# Interface substitutions in a minibinder against a DUF4926 protein

The target is a DUF4926 domain-containing protein from Planctomycetia.

Target sequence: MPAYDLQKAEDLKRTWTDRLVMAKADKPELKRFEGKVGRVVTVNWSGKALVDFSDGAWYDIPASEEYLTPLAPDDPNRAKYDPKANSAQAHPERKS

Starting binder sequence: QKNEKFERAVVKLLIKQLKNAEKKNKNASPKKKREVRRKMAIAFLKIVEKLSPKRSKIIARLFQKEAKKYPSRRFKNMRKLFDIQ

Here is the predicted structure of the unmutated complex.
């Protein structure tokens, strides 16, 4: 990709930052994220959303609806974000 | 001749702040670590974006070079923040 337009990156940050997303797994390079929910940390100057799928790494995925599906506020998949924090609690949740 | 001296100083400061945050938060919960990393990324972008585009590109290039010395996930993530290709 050629050098990125800083104004376009600012517009993409407003659109995508902090949104919960799922990758479009019909793209071969994104299939490994099928079923996972991530949070967009920000958009870099190359137009890539840096997506945190809760494994500690940020994955650079183009910041567009061709590659990412933003989750509606009432989408039940939103609860899938941060599954390791929920399952890794030192104190047991009230399961009974 | 002094222009890259300023940009190198900014990069050294950013790297120092990343190392300090890694040390300060090494025992933090995964949720807290993600929050700190997100907040630092946003703050770093704001600092660099206030500079001219030429300086910002120099800082991004120098950060890529210096951050490679640190294989931690935090530094790997931050290299993607300043990826301009």
């Amino acid at each position: 990709m050629p050098a990125y337009d800083l104004q376009k990156a600012e517009d993409l940050k407003r659109t995508w930052t902090d949104r919960l997303v799922m990758a479009k797994a019909d793209k071969p390079e994104l299939k490994r994220f099928e079923g996972k929910v991530g949070r967009v940390v920000t958009v870099n100057w190359s137009g890539k959303a840096l997506v945190d799928f809760s494994d500690g790494a940020w994955y650079d995925i183009p910041a567009s609806e061709e590659y990412l599906t933003p989750l509606a506020p009432d989408d039940p998949n939103r609860a899938k974000y941060d599954p390791k924090a929920n399952s890794a609690q030192a104190h047991p949740e009230r399961k009974s | 001749q002094k222009n890259e001296k300023f940009e190198r100083a900014v990069v050294k400061l950013l790297i120092k702040q990343l190392k300090n945050a890694e040390k300060k938060n090494k025992n933090a919960s995964p949720k807290k670590k993600r929050e700190v990393r997100r907040k630092m990324a946003i703050a770093f972008l704001k600092i660099v974006e206030k500079l001219s585009p030429k300086r910002s590109k120099i800082i991004a290039r120098l950060f890529q070079k210096e951050a490679k010395k640190y294989p931690s996930r935090r530094f790997k993530n931050m290299r993607k923040l300043f990826d301009i290709q």

All structures and effects on binding are a prediction model's estimates, presumably reasonable but not measured.

## Contacts with target W58, W45 and L50

The first mutant carries A41I in binder helix 2, where alanine rests against target W58. Predicted binding is greatly reduced relative to the starting design. The mutant cannot be placed reliably on the target, which suggests that a branched side chain does not fit so close to the tryptophan ring.

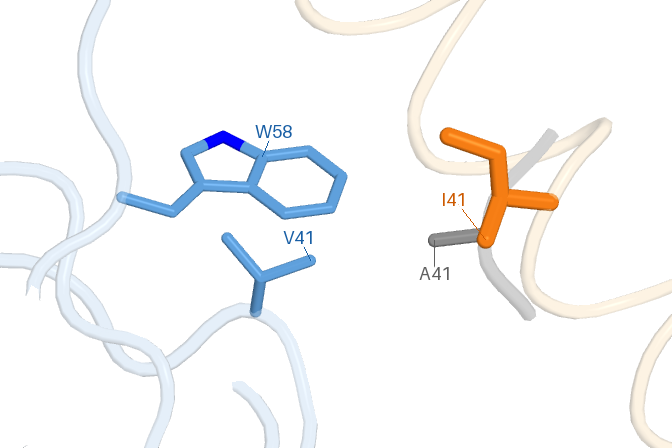
A41I near target V41 and W58, with the old side chain in gray, the new one in orange and target residues in blue. Dashes in these pictures mark polar contacts in a single prediction; only those that persist from model to model count as bonds in the text.

L45M changes a helix 2 leucine that lies against target T42 and W45. The substitution is predicted to be neutral and is not kept. Methionine retains W45 and trades T42 for target K13, apparently an even exchange for a similarly hydrophobic side chain.

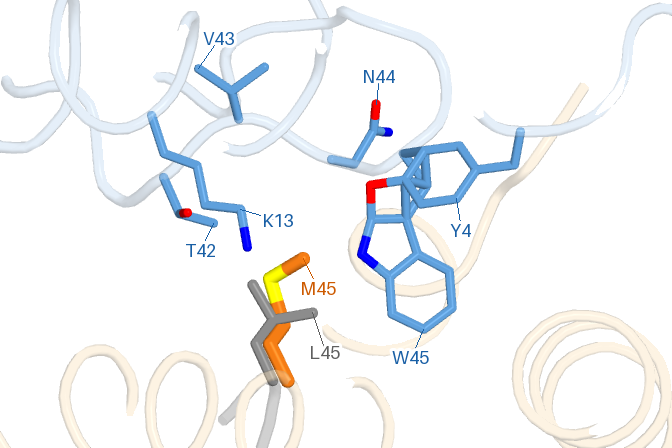
L45M with target K13, T42 and W45.

In binder helix 4, L81Q replaces a leucine in contact with target L50. Predicted affinity falls sharply. No dependable complex emerges, plausibly because a polar amide is a poor partner for the nonpolar L50.

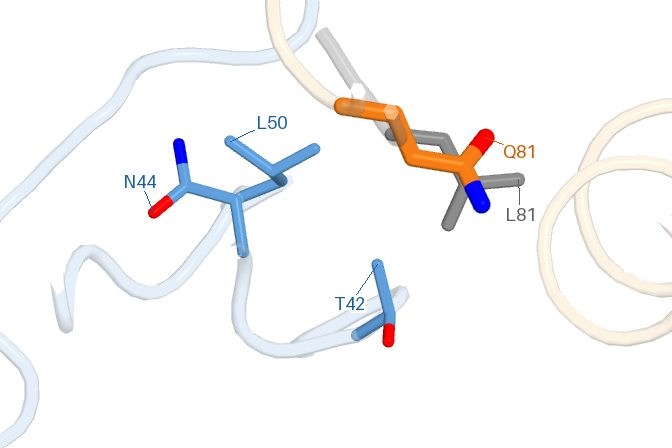
L81Q with target T42, N44 and L50.

K80A, D83E and I84P alter the binder's C-terminal end. K80 touches target L50, hydrogen-bonds to the backbone of W58 and uses its own backbone to bond to N44. The backbone of binder D83 bonds to target S46, and I84 rests on target W45. This mutant is predicted to bind worse than the starting design. A80 keeps N44 and L50 but loses the W58 bond, while E83 and P84 only graze the target. Any of these losses could contribute.

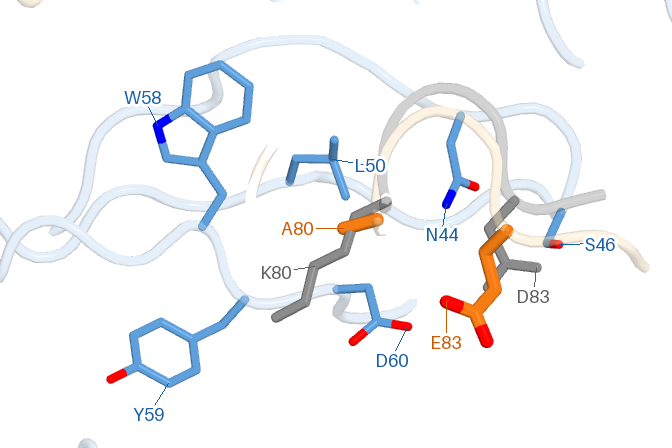
K80A and D83E with target N44, S46, L50, W58 and D60.

## The target's aspartates and the G56–A57 loop

R34Y and R38Y in helix 2 are combined with K80V, at the lysine that meets target N44, L50 and W58. Binder R34 forms salt bridges with target D52 and D82, and R38 pairs with target D18 while touching V41. The mutant is far inferior by the score. Y34 hydrogen-bonds to D52 and Y38 still touches V41, but the salt bridges and the lysine's bond to W58 disappear, and the binder shifts. Removing positive charge opposite acidic residues is a likely cause, though no substitution is isolated.

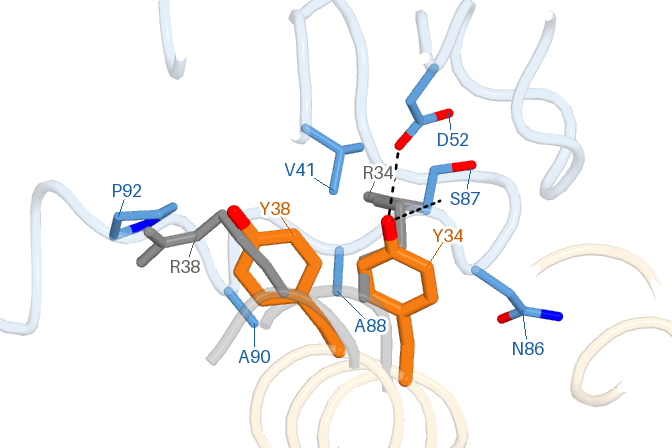
R34Y and R38Y with target V41, D52, N86 and S87.

R73Q replaces a helix 4 arginine lying over target G56 and A57. Predicted binding is improved, and this mutant becomes the running best. Glutamine touches only A57, so the contacts do not explain the gain. The arginine had no salt bridge to the target, and a shorter, neutral side chain may be easier to accommodate here.

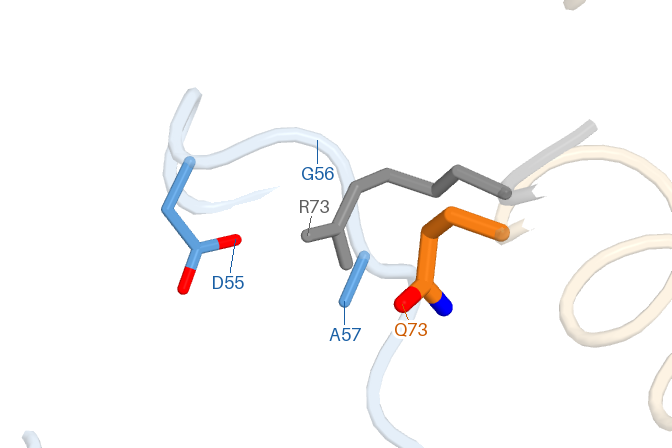
R73Q with target D55, G56 and A57.

P30M, R38L and K57R are made on the R73Q background. Binder P30 brushes target K84, K57 brushes target M1 and P2, and R38 bridges to target D18 while lying on R39 and V41. Predicted affinity falls steeply. L38 keeps only V41, M30 and R57 make little contact, and binder L45 leaves target W45. Loss of the D18 salt bridge is the likeliest explanation, since the other two positions are marginal to the interface.

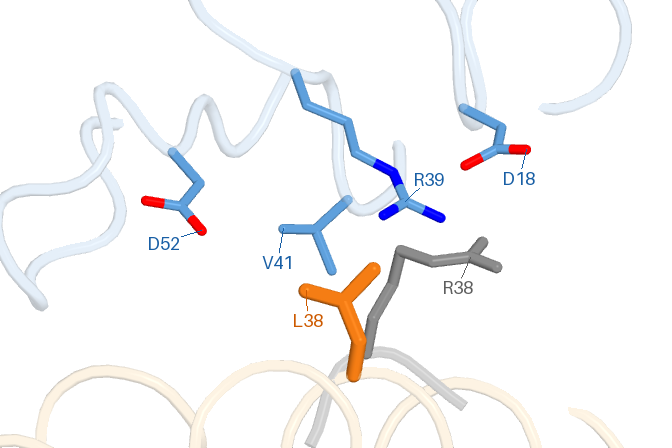
R38L with target D18, R39, V41 and D52.

## The surface from target W45 to D60

The next mutant combines K46A and I84F with the reversion Q73R. Binder K46 has no lasting target contact, Q73 touches target A57, and I84 touches target W45. The combination is predicted to be deleterious. A46 stays out of contact, F84 remains on W45, and R73 again covers G56 and A57. The earlier comparison at position 73 suggests that arginine alone could explain the loss, leaving the other substitutions unresolved.

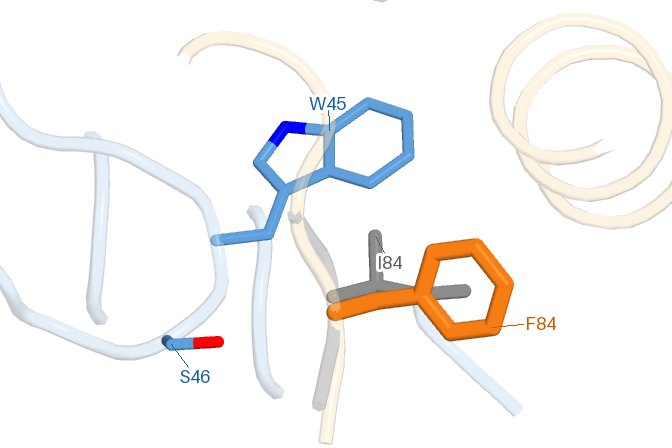
I84F with target W45 and S46.

S56H and A60V enlarge two helix 3 residues that face target W45. They accompany K80Y, at a lysine that in the running best adds a salt bridge with target D60 to its other contacts. Predicted binding is reduced. H56 and V60 both retain W45, and H56 gains a hydrogen bond to target Y4. Y80 lies on target L50 and W58 but lacks the salt bridge and the W58 backbone bond, a loss that may outweigh the added contact.

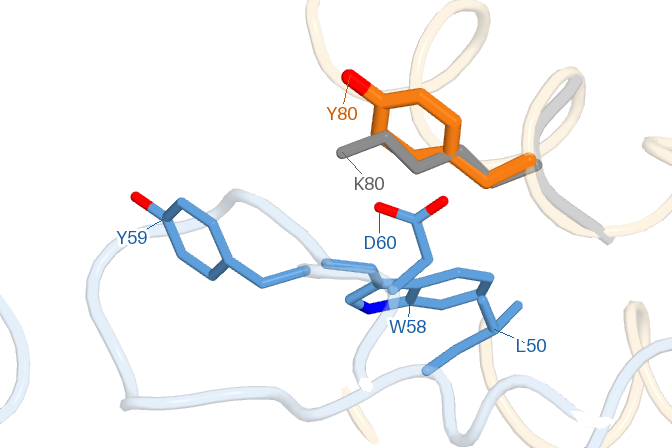
K80Y with target L50, W58, Y59 and D60.

I42V, K57Y and N77A come together. Binder I42 and K57 only skim the target, whereas N77 in helix 4 hydrogen-bonds to the backbone of target G56 and W58 and lies against A57 and W58. The mutant is inferior to the running best by the score. V42 has no stable contact, Y57 reaches target M1, and A77 touches W58 without hydrogen bonds. The missing asparagine amide probably matters, even though binder R37 picks up a bond to G56.

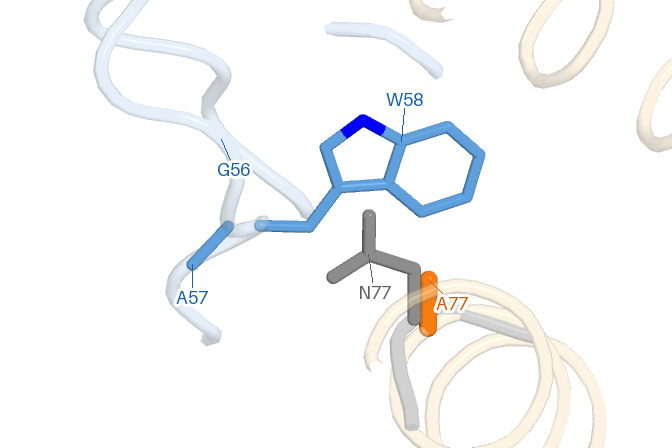
N77A with target G56, A57 and W58.

L45M returns alongside K80G and D83M. Binder L45 touches target W45, K80 engages target N44, L50, W58 and D60, and D83 bonds through its backbone to target S46. Predicted affinity falls. M45 spans target K13, T42 and W45 and M83 keeps the S46 bond, but G80 retains only its backbone bond to N44. Because L45M alone is neutral in the starting design, suspicion falls mainly on glycine, which removes the lysine's contacts and may loosen the helix.

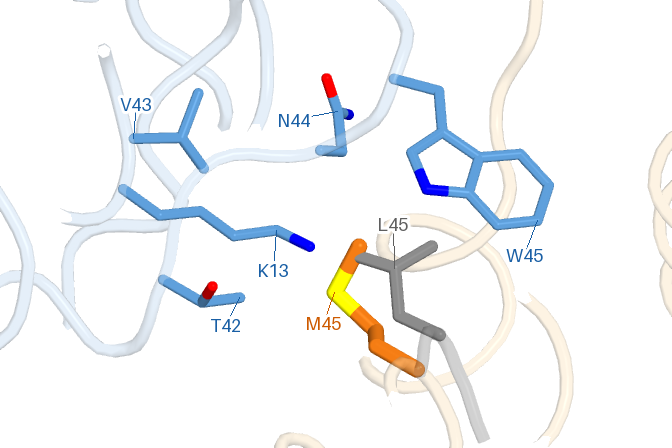
L45M with target K13, T42, N44 and W45.

## The charged patch around target R39

R34W, E35D and R38N all lie in binder helix 2. In the running best, R34 pairs with target D82, E35 lightly touches target R39, and R38 pairs with target D18. This mutant is predicted to bind much worse. W34 lies against R39 and hydrogen-bonds to target D52, D35 has no regular partner, and N38 keeps only target V41. As with the tyrosines, neutral replacements seem unable to make up for the arginine salt bridges.

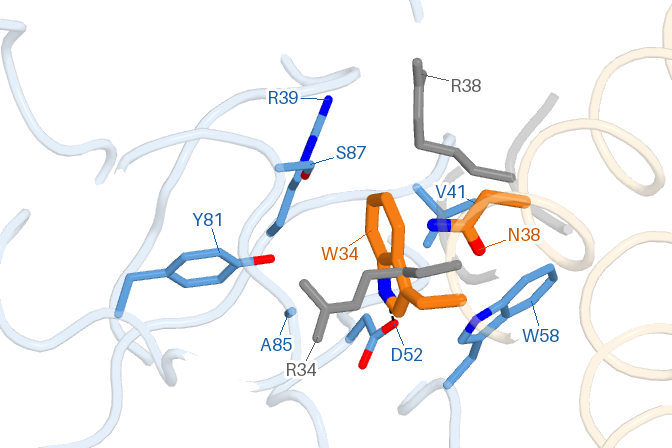
R34W and R38N with target R39, V41, D52 and W58.

## The edges of the two tryptophan sites

R37H in helix 2 is joined by I84V and Q85N in the binder's tail. R37 makes only glancing contact with target W58, I84 rests on target W45, and the Q85 backbone bonds to target S46. Predicted affinity rises, and all three substitutions join R73Q in the running best. H37 settles against W58, V84 and N85 preserve the tail's contacts, and binder I42 gains target T42 as M78 leaves W58. Contact between the histidine and tryptophan rings is a plausible benefit, but its share cannot be separated.

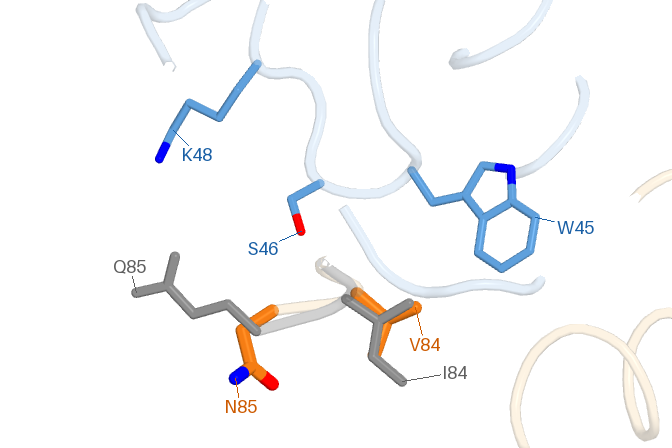
I84V and Q85N with target W45, S46 and K48.

On this background, L45M is combined with P53K and S56L in helix 3. Binder L45 and S56 touch target W45, and P53 touches target L6. Predicted binding is essentially unchanged, so the running best stands. M45 and L56 keep W45, and K53 and L56 reach target Y4, but binder E49 loses its hydrogen bond and contact with W45. Gains and losses may cancel.

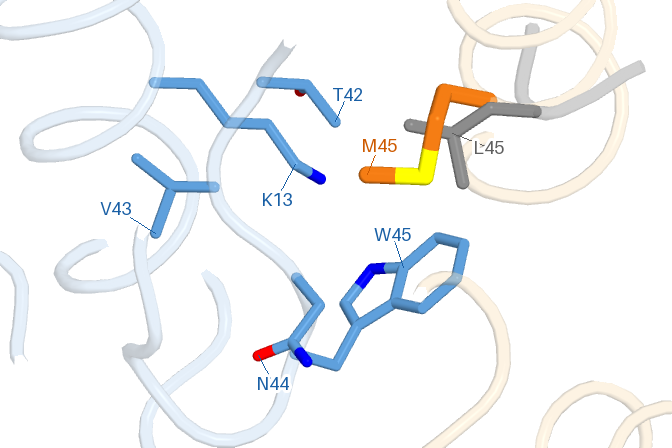
L45M with target K13, T42, V43 and W45.

D83E is now made alone, at a tail aspartate that bonds through its backbone to target S46 and sits near the like-charged target D60. It is predicted to be neutral and is not carried forward. E83 remains near D60, while both it and binder N85 lose their S46 bonds, which therefore appear dispensable. This also points toward K80A or I84P as the liability in the earlier mutant containing D83E.

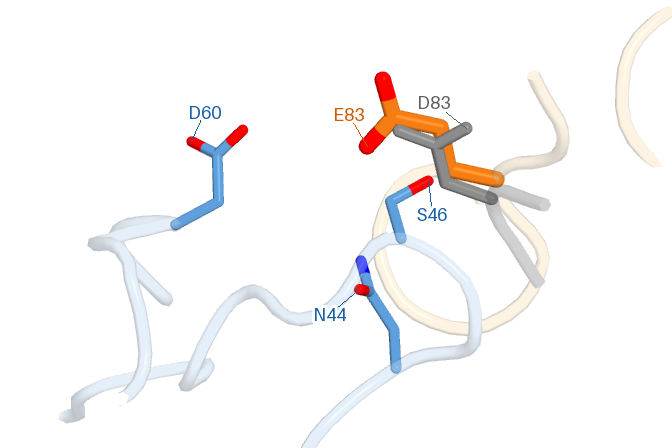
D83E with target N44, S46 and D60.

K57E reverses the charge of a helix 3 residue that just reaches target A3 and W45. The mutant is about level with the running best by the score and is not adopted. E57 merely brushes target M1, consistent with a position too peripheral for charge to matter much.

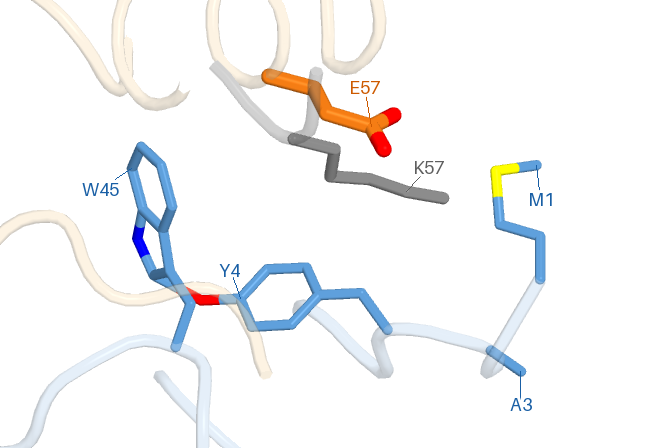
K57E with target M1, A3, Y4 and W45.

N77Y, M78I and D83W span helix 4 and the tail. Binder N77 bonds to the backbone of target G56 and W58, M78 has no persistent target contact, and D83 bonds to target S46. The set is predicted to be strongly deleterious. The binder's placement is too uncertain for contacts to be assigned. Tyrosine probably cannot reproduce the compact hydrogen bonding of asparagine, although the other substitutions may also interfere.

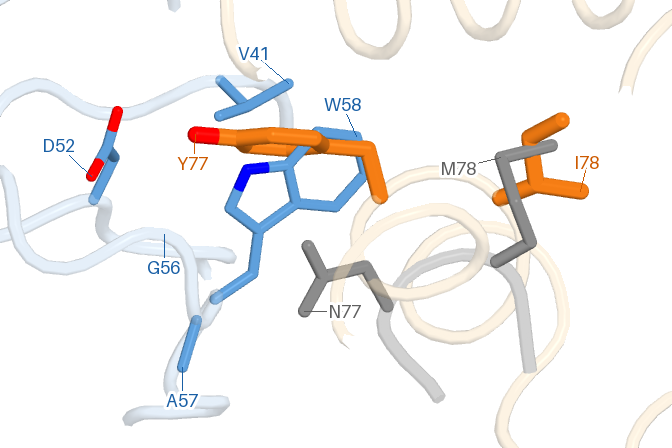
N77Y and M78I, superimposed on the running best's pose, with target G56, A57 and W58.

## The loop around target D82

K31R changes a helix 2 lysine that forms a salt bridge with target D82 and touches target K84. Predicted affinity holds about steady, and lysine is retained. Arginine preserves the salt bridge and touches target A85, suggesting that either positive side chain serves.

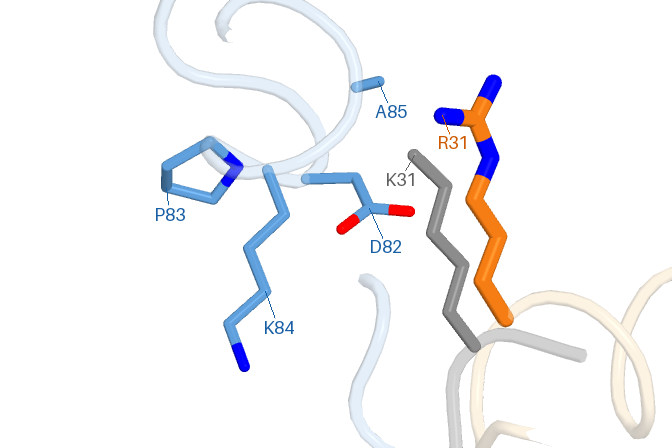
K31R with target D82, P83, K84 and A85.

## The interface as a whole

The best design overall carries R37H, R73Q, I84V and Q85N. It is predicted to bind better than the starting design, and its interface is modelled with confidence.

Final binder sequence: QKNEKFERAVVKLLIKQLKNAEKKNKNASPKKKREVHRKMAIAFLKIVEKLSPKRSKIIARLFQKEAKKYPSQRFKNMRKLFDVN

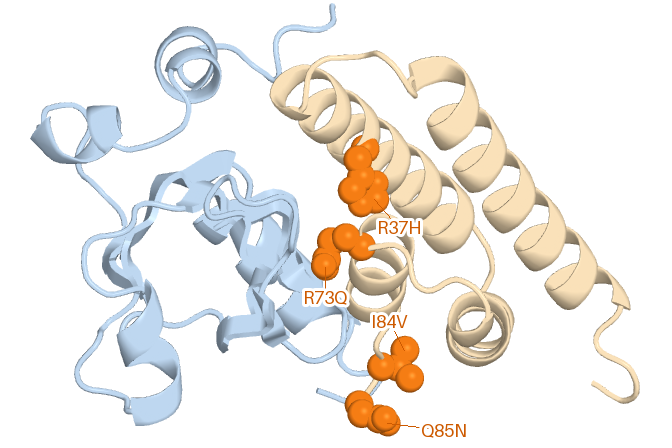
The final complex, with the target in pale blue, the binder in pale orange and side chains that differ from the start as orange spheres.

The predictions favor positive side chains at binder positions 31, 34 and 38, facing target D82 and D18. Around target W58, they favor a small alanine at 41, asparagine at 77 to bond with the backbone, and lysine at 80 to reach both that backbone and D60. The cases for R34, R38, N77 and K80 rest on combined substitutions, but every mutant replacing one of them is predicted to bind worse. Single substitutions support hydrophobic leucine at 81 against target L50, and glutamine over arginine at 73. Binder H37, V84 and N85 are favored as a group.

Target W45 is surrounded by binder L45, E49, S56, A60 and V84, with E49 also pairing with target K13. This side appears more tolerant, accepting methionine at binder position 45 and glutamate at nearby 57 or 83 without predicted gain or loss. The changes to avoid, according to the predictions, are added bulk at 41, a polar residue at 81, removal of the hydrogen-bonding side chains at 77 and 80, and exchange of the arginines at 34 and 38 for uncharged residues.